Interviewer: The target is a DUF211 domain-containing protein from the TACK group, possibly just one domain of it: MSETRESVLITRLVLDVLKPHQPDIVEFSKRLAGVKGVRRVDSSVLEMDAETETVKLIIDGNDLDVEVIGETIKALGGAIHSVDATVVEKIERKR

The starting binder is a nanobody, numbered sequentially along its chain: QVQLQESGGGLVQPGGSLRLSCAASGTIFSYYLMGWYRQAPGKERELVASIISDSILKYAESVEGRFTISRDNVKNTLYLQMNSLKPEDTAMYYCRDLSSGSWGQGTQVTVSS

Co-folded model of the target and the binder:
């Protein structure tokens, strides 16, 4: 009867991120797409200042690890201003 | 699967230098986003330096100007040159492949007089 296992997984994160101009948004996004569990990174520059850019990130994937994504953004020189949205899915495995 | 092995740690006097190495083996991932972390006793691991490309390097403020991250793609080795070492640099140092999240075993750096 109950070999059902339930997991609650993050499948989308929408982030407001402040990044330096280097790496550029293309390189920044490619690095994020390389993180385990990330399937898709949709990035847009919202505002461009003299030293930084504000970027909206929509990250889709399976079992996204917010800590690893945050550390990756930090390693790229970025900072998360806010987590603007998320999607969480309950997954029930039956055989 | 990337396997990471650090070396080069040791005991050094304040003002001294050490060069840490991190050898990568097994399945080789890109070295585009690798970094060095450290963990002092009773503290959380913290990012010390990351290498994004040969020309784009990032450092924690506490080590900027003293530490230099580099890599040798022929030897699949990541380096951390640590100069002007201070007692507060005492920690276990780890390399990490951020793509996979894999950690090395760590190498101890102790700076004391």
């Amino acid at each position: 009867m109950s070999e059902t296992r339930e997991s609650v997984l993050i499948t989308r994160l929408v982030l407001d991120v402040l990044k330096p101009h280097q790496p550029d948004i293309v390189e920044f996004s490619k690095r994020l797409a390389g993180v385990k569990g990330v399937r898709r990174v949709d990035s847009s520059v919202l505002e461009m200042d003299a030293e930084t850019e504000t970027v909206k990130l929509i990250i889709d994937g399976n079992d996204l690890d917010v800590e690893v994504i945050g550390e990756t953004i930090k390693a790229l020189g970025g900072a998360i201003h806010s987590v603007d949205a998320t999607v969480v899915e309950k997954i029930e495995r039956k055989r | 699967q990337v396997q990471l092995q650090e070396s080069g740690g040791g005991l050094v006097q304040p003002g001294g230098s050490l060069r840490l190495s991190c050898a990568a083996s097994g399945t080789i991932f890109s070295y585009y986003l690798m970094g060095w972390y450290r963990q002092a006793p009773g503290k959380e691991r913290e990012l010390v330096a990351s290498i994004i490309s040969d020309s784009i390097l990032k450092y924690a403020e506490s080590v900027e100007g003293r530490f230099t991250i580099s890599r040798d793609n022929v030897k699949n080795t990541l380096y951390l040159q640590m100069n002007s070492l201070k007692p507060e640099d005492t920690a276990m140092y780890y390399c990490r492949d951020l793509s996979s999240g894999s950690w090395g075993q760590g190498t101890q750096v102790t700076v004391s007089s």

Where do they meet?

Designer: At target helix residues E27, R31, G34, E67, V68, E71, T72, K74, A75 and L76, and loop residues P20, Q22, P23, V35, K36 and G77. The structures and binding effects are all model predictions, so experiments might disagree.

Interviewer: What happens to binding with the binder swaps K58->Y in CDR2 and S99->T in CDR3?

Designer: It likely stays put, so we retain the starting design. K58 hydrogen-bonds to the backbone of target Q22 and rests on L76, whereas tyrosine lies against G77. S99 forms a backbone-to-backbone hydrogen bond with target K36, whereas threonine only grazes G34. Binder I56 gains contact with target Q22, and binder L33 loses target T72. Gains may offset losses.

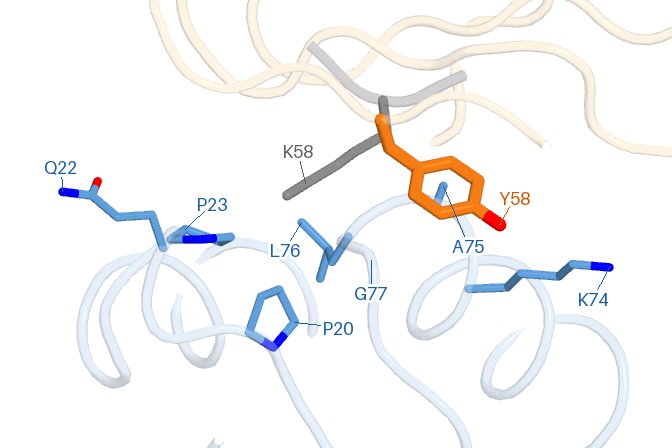
K58->Y near target Q22, L76 and G77, with the old side chain gray, the new one orange and target residues blue. These views use one predicted model apiece and draw its polar contacts as dashes; the text goes by what most predictions agree on, which may be fewer bonds.

Interviewer: L33->Q in CDR1 with S99->Y: keep or toss?

Designer: Toss; predicted binding worsens. L33 sits against target T72 and L76, and the mutant has no reliable placement. Polar glutamine may suit that patch poorly, or tyrosine may disturb the bond to target K36.

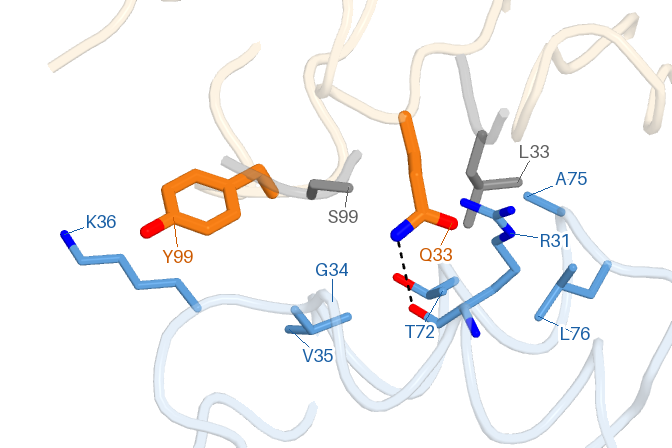
L33->Q and S99->Y near target K36, T72 and L76.

Interviewer: Where does S50->W with I52->Y, both in CDR2, land relative to the starting design?

Designer: Below it, by prediction. S50 touches target A75 and hydrogen-bonds to its backbone. I52 nestles against target P23 and L76, its backbone bonding to R31. The mutant's position is uncertain, but two large rings may overfill this space.

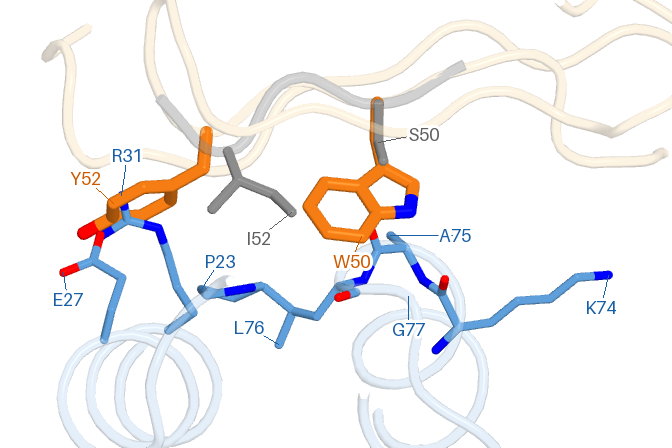
S50->W and I52->Y, overlaid on the earlier pose, near target P23, A75 and L76.

Interviewer: What does S50->G do alone?

Designer: Binding likely drops, and no clear arrangement emerges. Glycine cannot crowd anything, so I infer that serine's hydroxyl and snug fit against target A75 are useful.

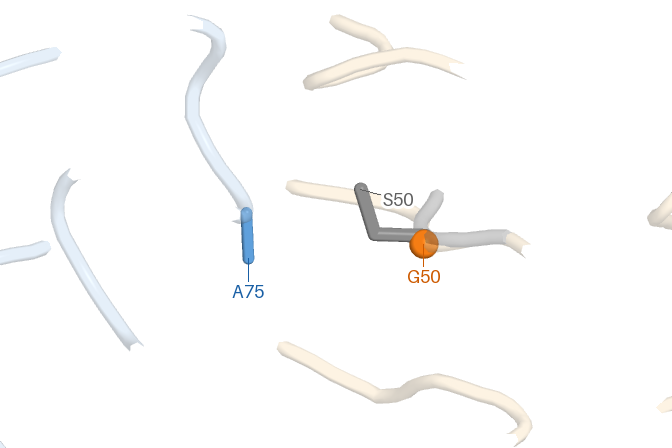
S50->G, overlaid on the earlier pose, beside target A75.

Interviewer: Is S53->T in CDR2 worth keeping?

Designer: Either way, predicted binding is about the same, so serine stays. It has no consistent target contact. Threonine, a methyl group larger, reaches target E27 to no evident benefit.

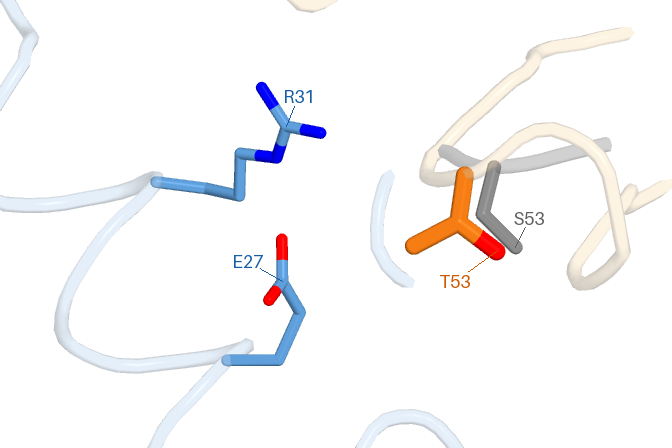
S53->T near target E27 and R31.

Interviewer: Where does Y31->G in CDR1 land?

Designer: Above the starting design in predicted binding, making it the best design so far. The tyrosine has no lasting hold on the target. Glycine just brushes target R31, while binder L33 loses target T72. Those contacts don't explain the gain, though glycine may let the loop settle more comfortably.

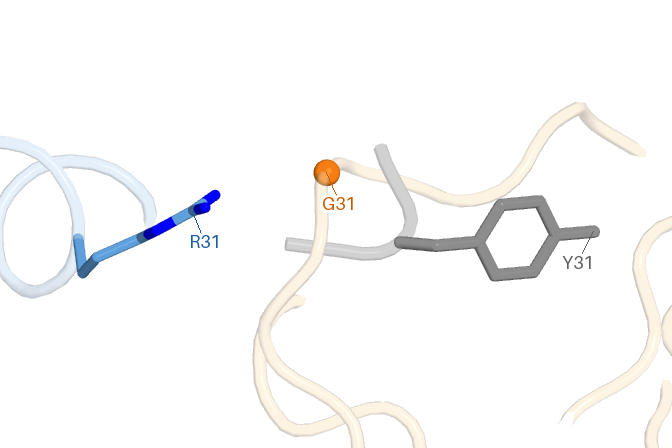
Binder Y31->G beside target R31.

Interviewer: With that glycine carried forward, what happens with S50->Y and K58->L?

Designer: Binding likely falls sharply, with no dependable docking. Serine's hydrogen bond to target A75 is at stake, as are lysine's bond to Q22 and its contacts with L76 and G77. Tyrosine may be too bulky, and leucine's side chain cannot hydrogen-bond.

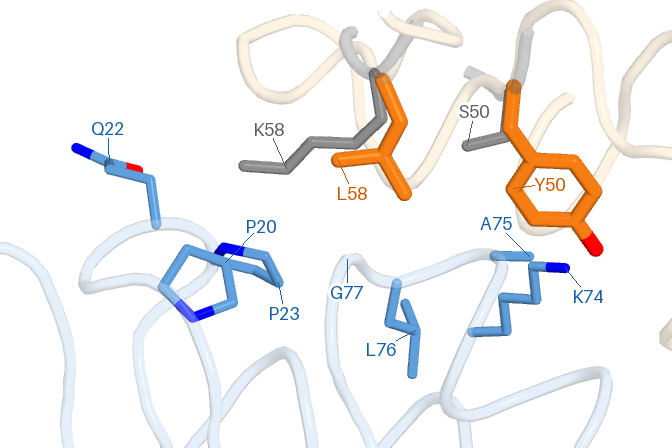
S50->Y and K58->L, overlaid on the earlier pose, near target Q22, A75 and L76.

Interviewer: Keep or toss Y32->K in CDR1 with I56->L in CDR2?

Designer: Toss; predicted binding is far worse. Y32 skims target R31, and I56 leans on Q22 and P23. The mutant cannot be placed with confidence. Lysine might repel the target's arginine, but this pair alone cannot assign blame.

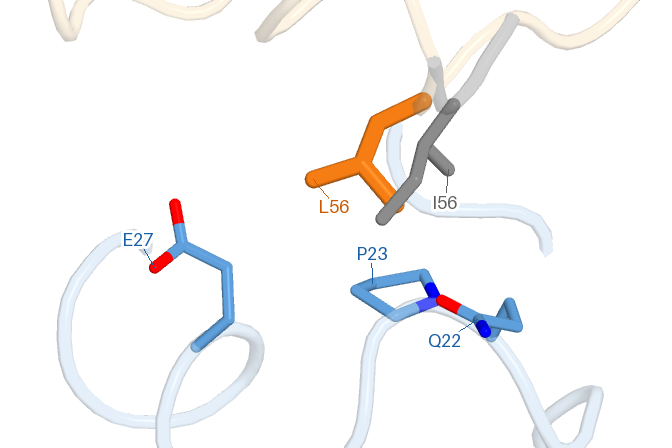
I56->L, overlaid on the earlier pose, near target Q22 and P23.

Interviewer: Where does K58->R with R96->S in CDR3 land?

Designer: Far below the best design so far, by prediction, and its placement is unresolved. Arginine preserves the charge at 58, but its broader tip may fit poorly by target Q22. R96 only grazes target E71, yet serine removes a positive charge near that acidic helix.

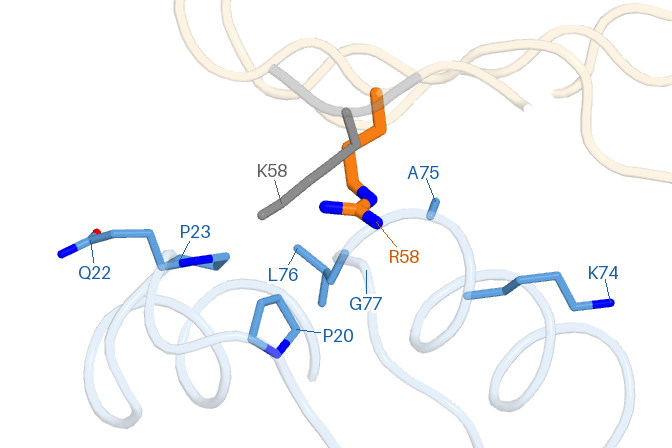
K58->R near target Q22, L76 and G77.

Interviewer: What happens with I56->L and, in CDR3, L98->F?

Designer: Binding likely goes up, and both swaps join the best design so far. Leucine at 56 preserves the contacts with target Q22 and P23. L98 only skims target E71, T72 and A75, whereas phenylalanine's broad ring lies against all three. Binder framework residue Y37 also gains contact with E71. The ring is a plausible cause, though it isn't tested alone. Leucine's presence here also points suspicion at Y32->K for the earlier drop.

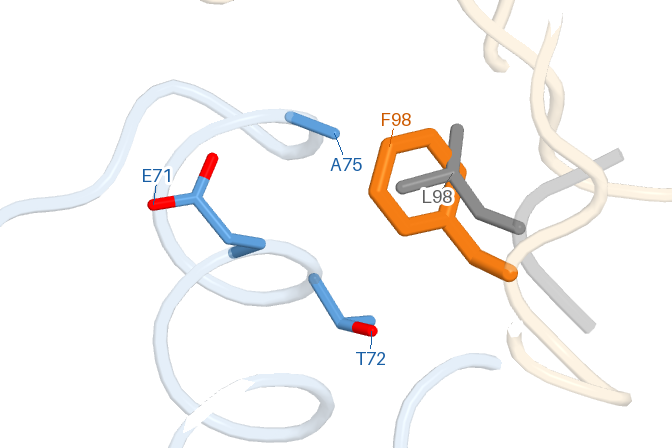
L98->F against target E71, T72 and A75.

Interviewer: Do we keep F98->M with G101->D, both in CDR3?

Designer: No; predicted binding worsens greatly, without a trustworthy arrangement. Flexible methionine may cover the helix less well than the ring. G101 lightly touches target V68, so aspartate there could bring negative charge close to target E67 and E71.

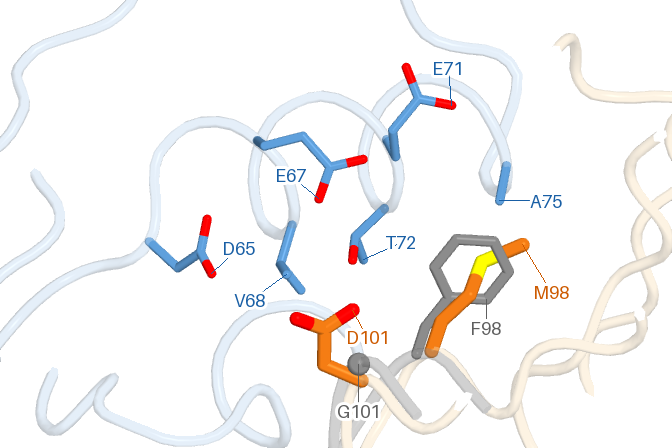
F98->M and G101->D, overlaid on the earlier pose, near target E67, V68 and E71.

Interviewer: Where does Y32->H with L33->V land?

Designer: Above the best design so far, by prediction, so both carry forward. Histidine grazes target R31 just as tyrosine does. L33 by now rests on target A75 and L76, while the shorter valine sits against R31, whose long hydrocarbon stem can suit a nonpolar neighbor. That shift may help, but neither swap is isolated.

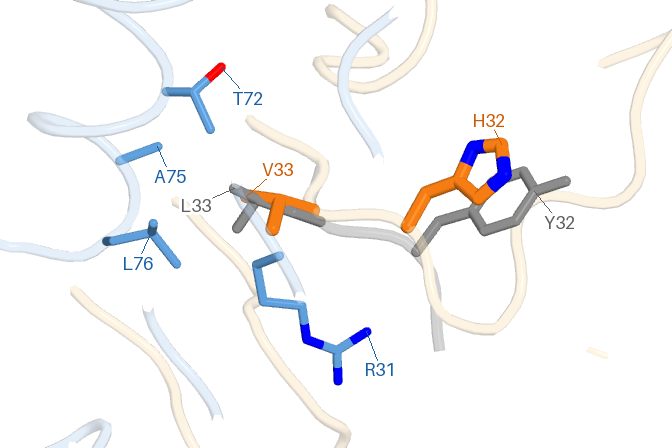
Y32->H and L33->V near target R31, A75 and L76.

Interviewer: What do S53->T and S55->D in CDR2 do?

Designer: Binding likely holds level, so neither is adopted. S53 now brushes target R31, and threonine touches E27. Neither residue at 55 makes regular target contact, which may be why the charge is tolerated.

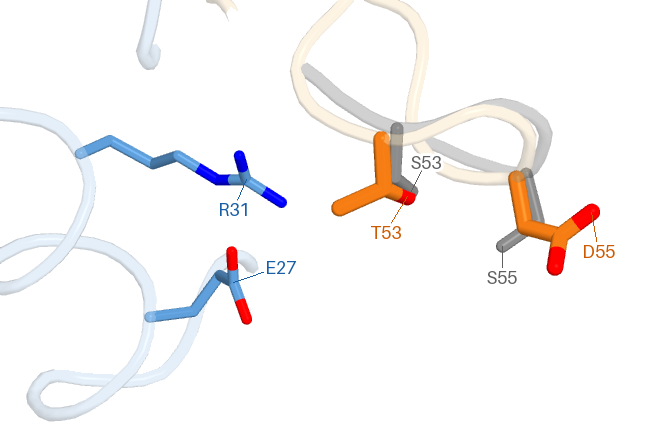
S53->T and S55->D near target E27 and R31.

Interviewer: Keep or toss R96->T?

Designer: Toss; predicted binding is much worse. In the best design so far, R96 forms a salt bridge with target E67. Short, uncharged threonine has no stable contact, and binder Y37 loses its packing on target E71. This single swap suggests that a long, positive side chain matters here, which also fits the drop in the mutant containing R96->S.

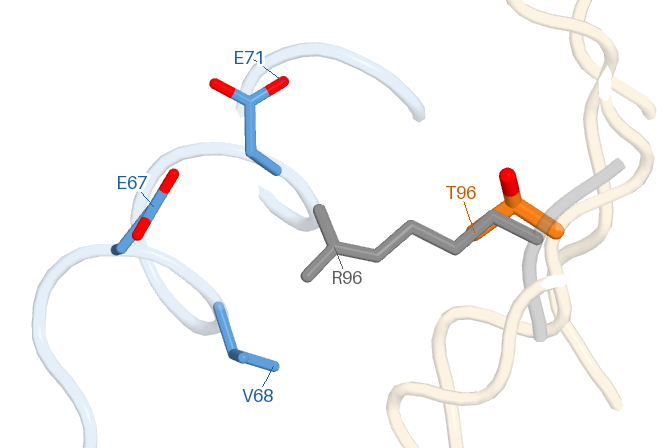
R96->T near target E67, V68 and E71.

Interviewer: Where does F98->A with S99->A land?

Designer: Far below the best design so far in predicted binding, with no convincing placement. Alanine cannot cover target E71, T72 and A75 as the ring does. It could still make S99's backbone bond to target K36, so I suspect position 98 more.

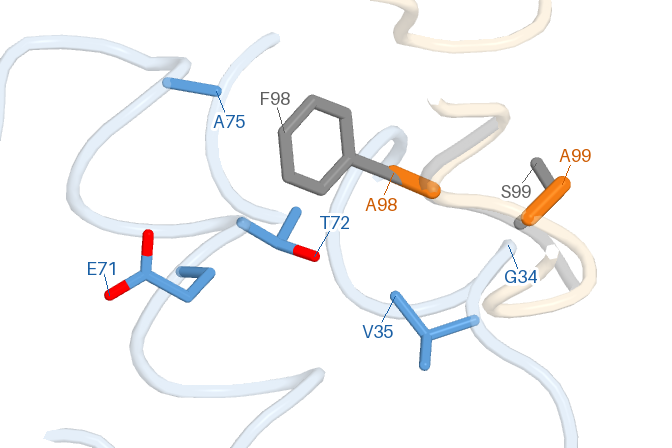
F98->A and S99->A, overlaid on the earlier pose, near target G34, E71, T72 and A75.

Interviewer: What happens with S53->T alone on this background?

Designer: Binding likely changes little, and serine remains. Again, threonine trades a slight touch on target R31 for packing on E27. An added contact need not improve a design.

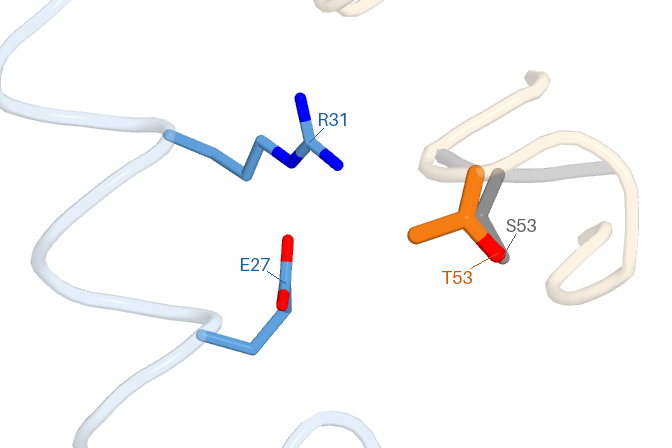
S53->T beside target E27 and R31.

Interviewer: Keep or toss G31->W with S53->Q?

Designer: Toss; predicted binding deteriorates badly. Binder G31 now has a backbone hydrogen bond to target R31, and tryptophan preserves it. Glutamine grazes target E27 as well as R31. The contacts don't explain the loss, although a cost for bulk at 31 would fit glycine's advantage over tyrosine.

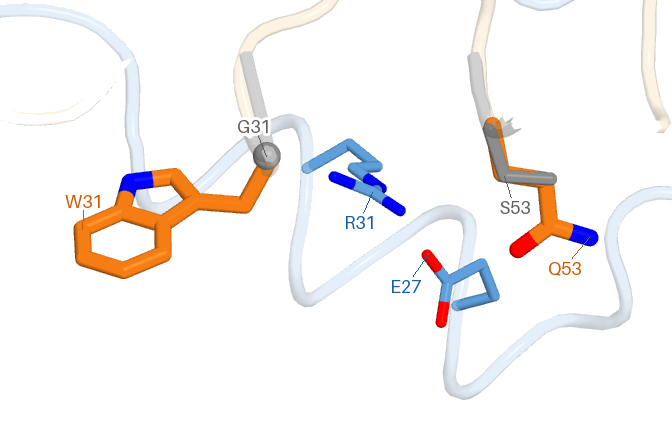
G31->W and S53->Q near target E27 and R31.

Interviewer: Which design is best overall?

Designer: The one carrying Y31->G, Y32->H, L33->V, I56->L and L98->F. Its predicted binding is far better than the starting design's, and its interface is modelled with confidence: QVQLQESGGGLVQPGGSLRLSCAASGTIFSGHVMGWYRQAPGKERELVASIISDSLLKYAESVEGRFTISRDNVKNTLYLQMNSLKPEDTAMYYCRDFSSGSWGQGTQVTVSS

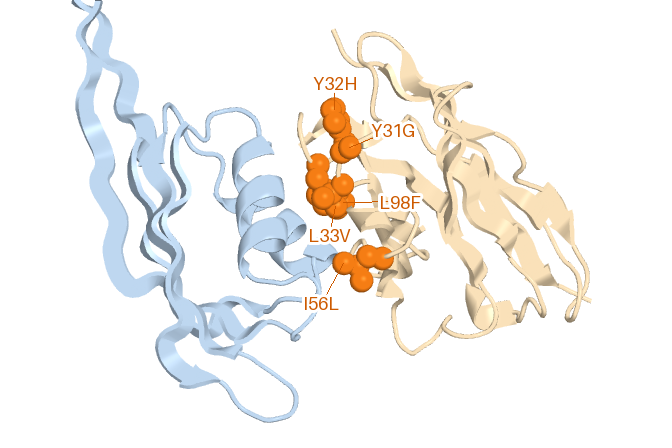
The final complex, with the target pale blue, the binder pale orange and side chains that differ from the start as orange spheres.

Interviewer: What does this target want from a binder?

Designer: Along the target's acidic helix, the predictions favor binder R96 pairing with E67, Y37 hydrogen-bonding to E71, and an aromatic ring at 98 covering E71, T72 and A75. Framework L47 rests on target K74 and A75, while a small, polar S50 bonds to A75's backbone.

Around target Q22, P23 and L76, they favor branched, nonpolar side chains at binder 52 and 56, with K58 reaching Q22's backbone. Beside target R31, they favor binder G31, with H32 and V33 as a pair. Binder S99 adds a backbone bond to target K36, and positions 53 and 55 tolerate modest changes.

They argue against shortening R96 or replacing S50 with glycine. With less certainty, since the evidence comes from paired swaps, avoid large rings at 31, 50 and 52, lysine at 32, aspartate at 101, and giving up the ring at 98.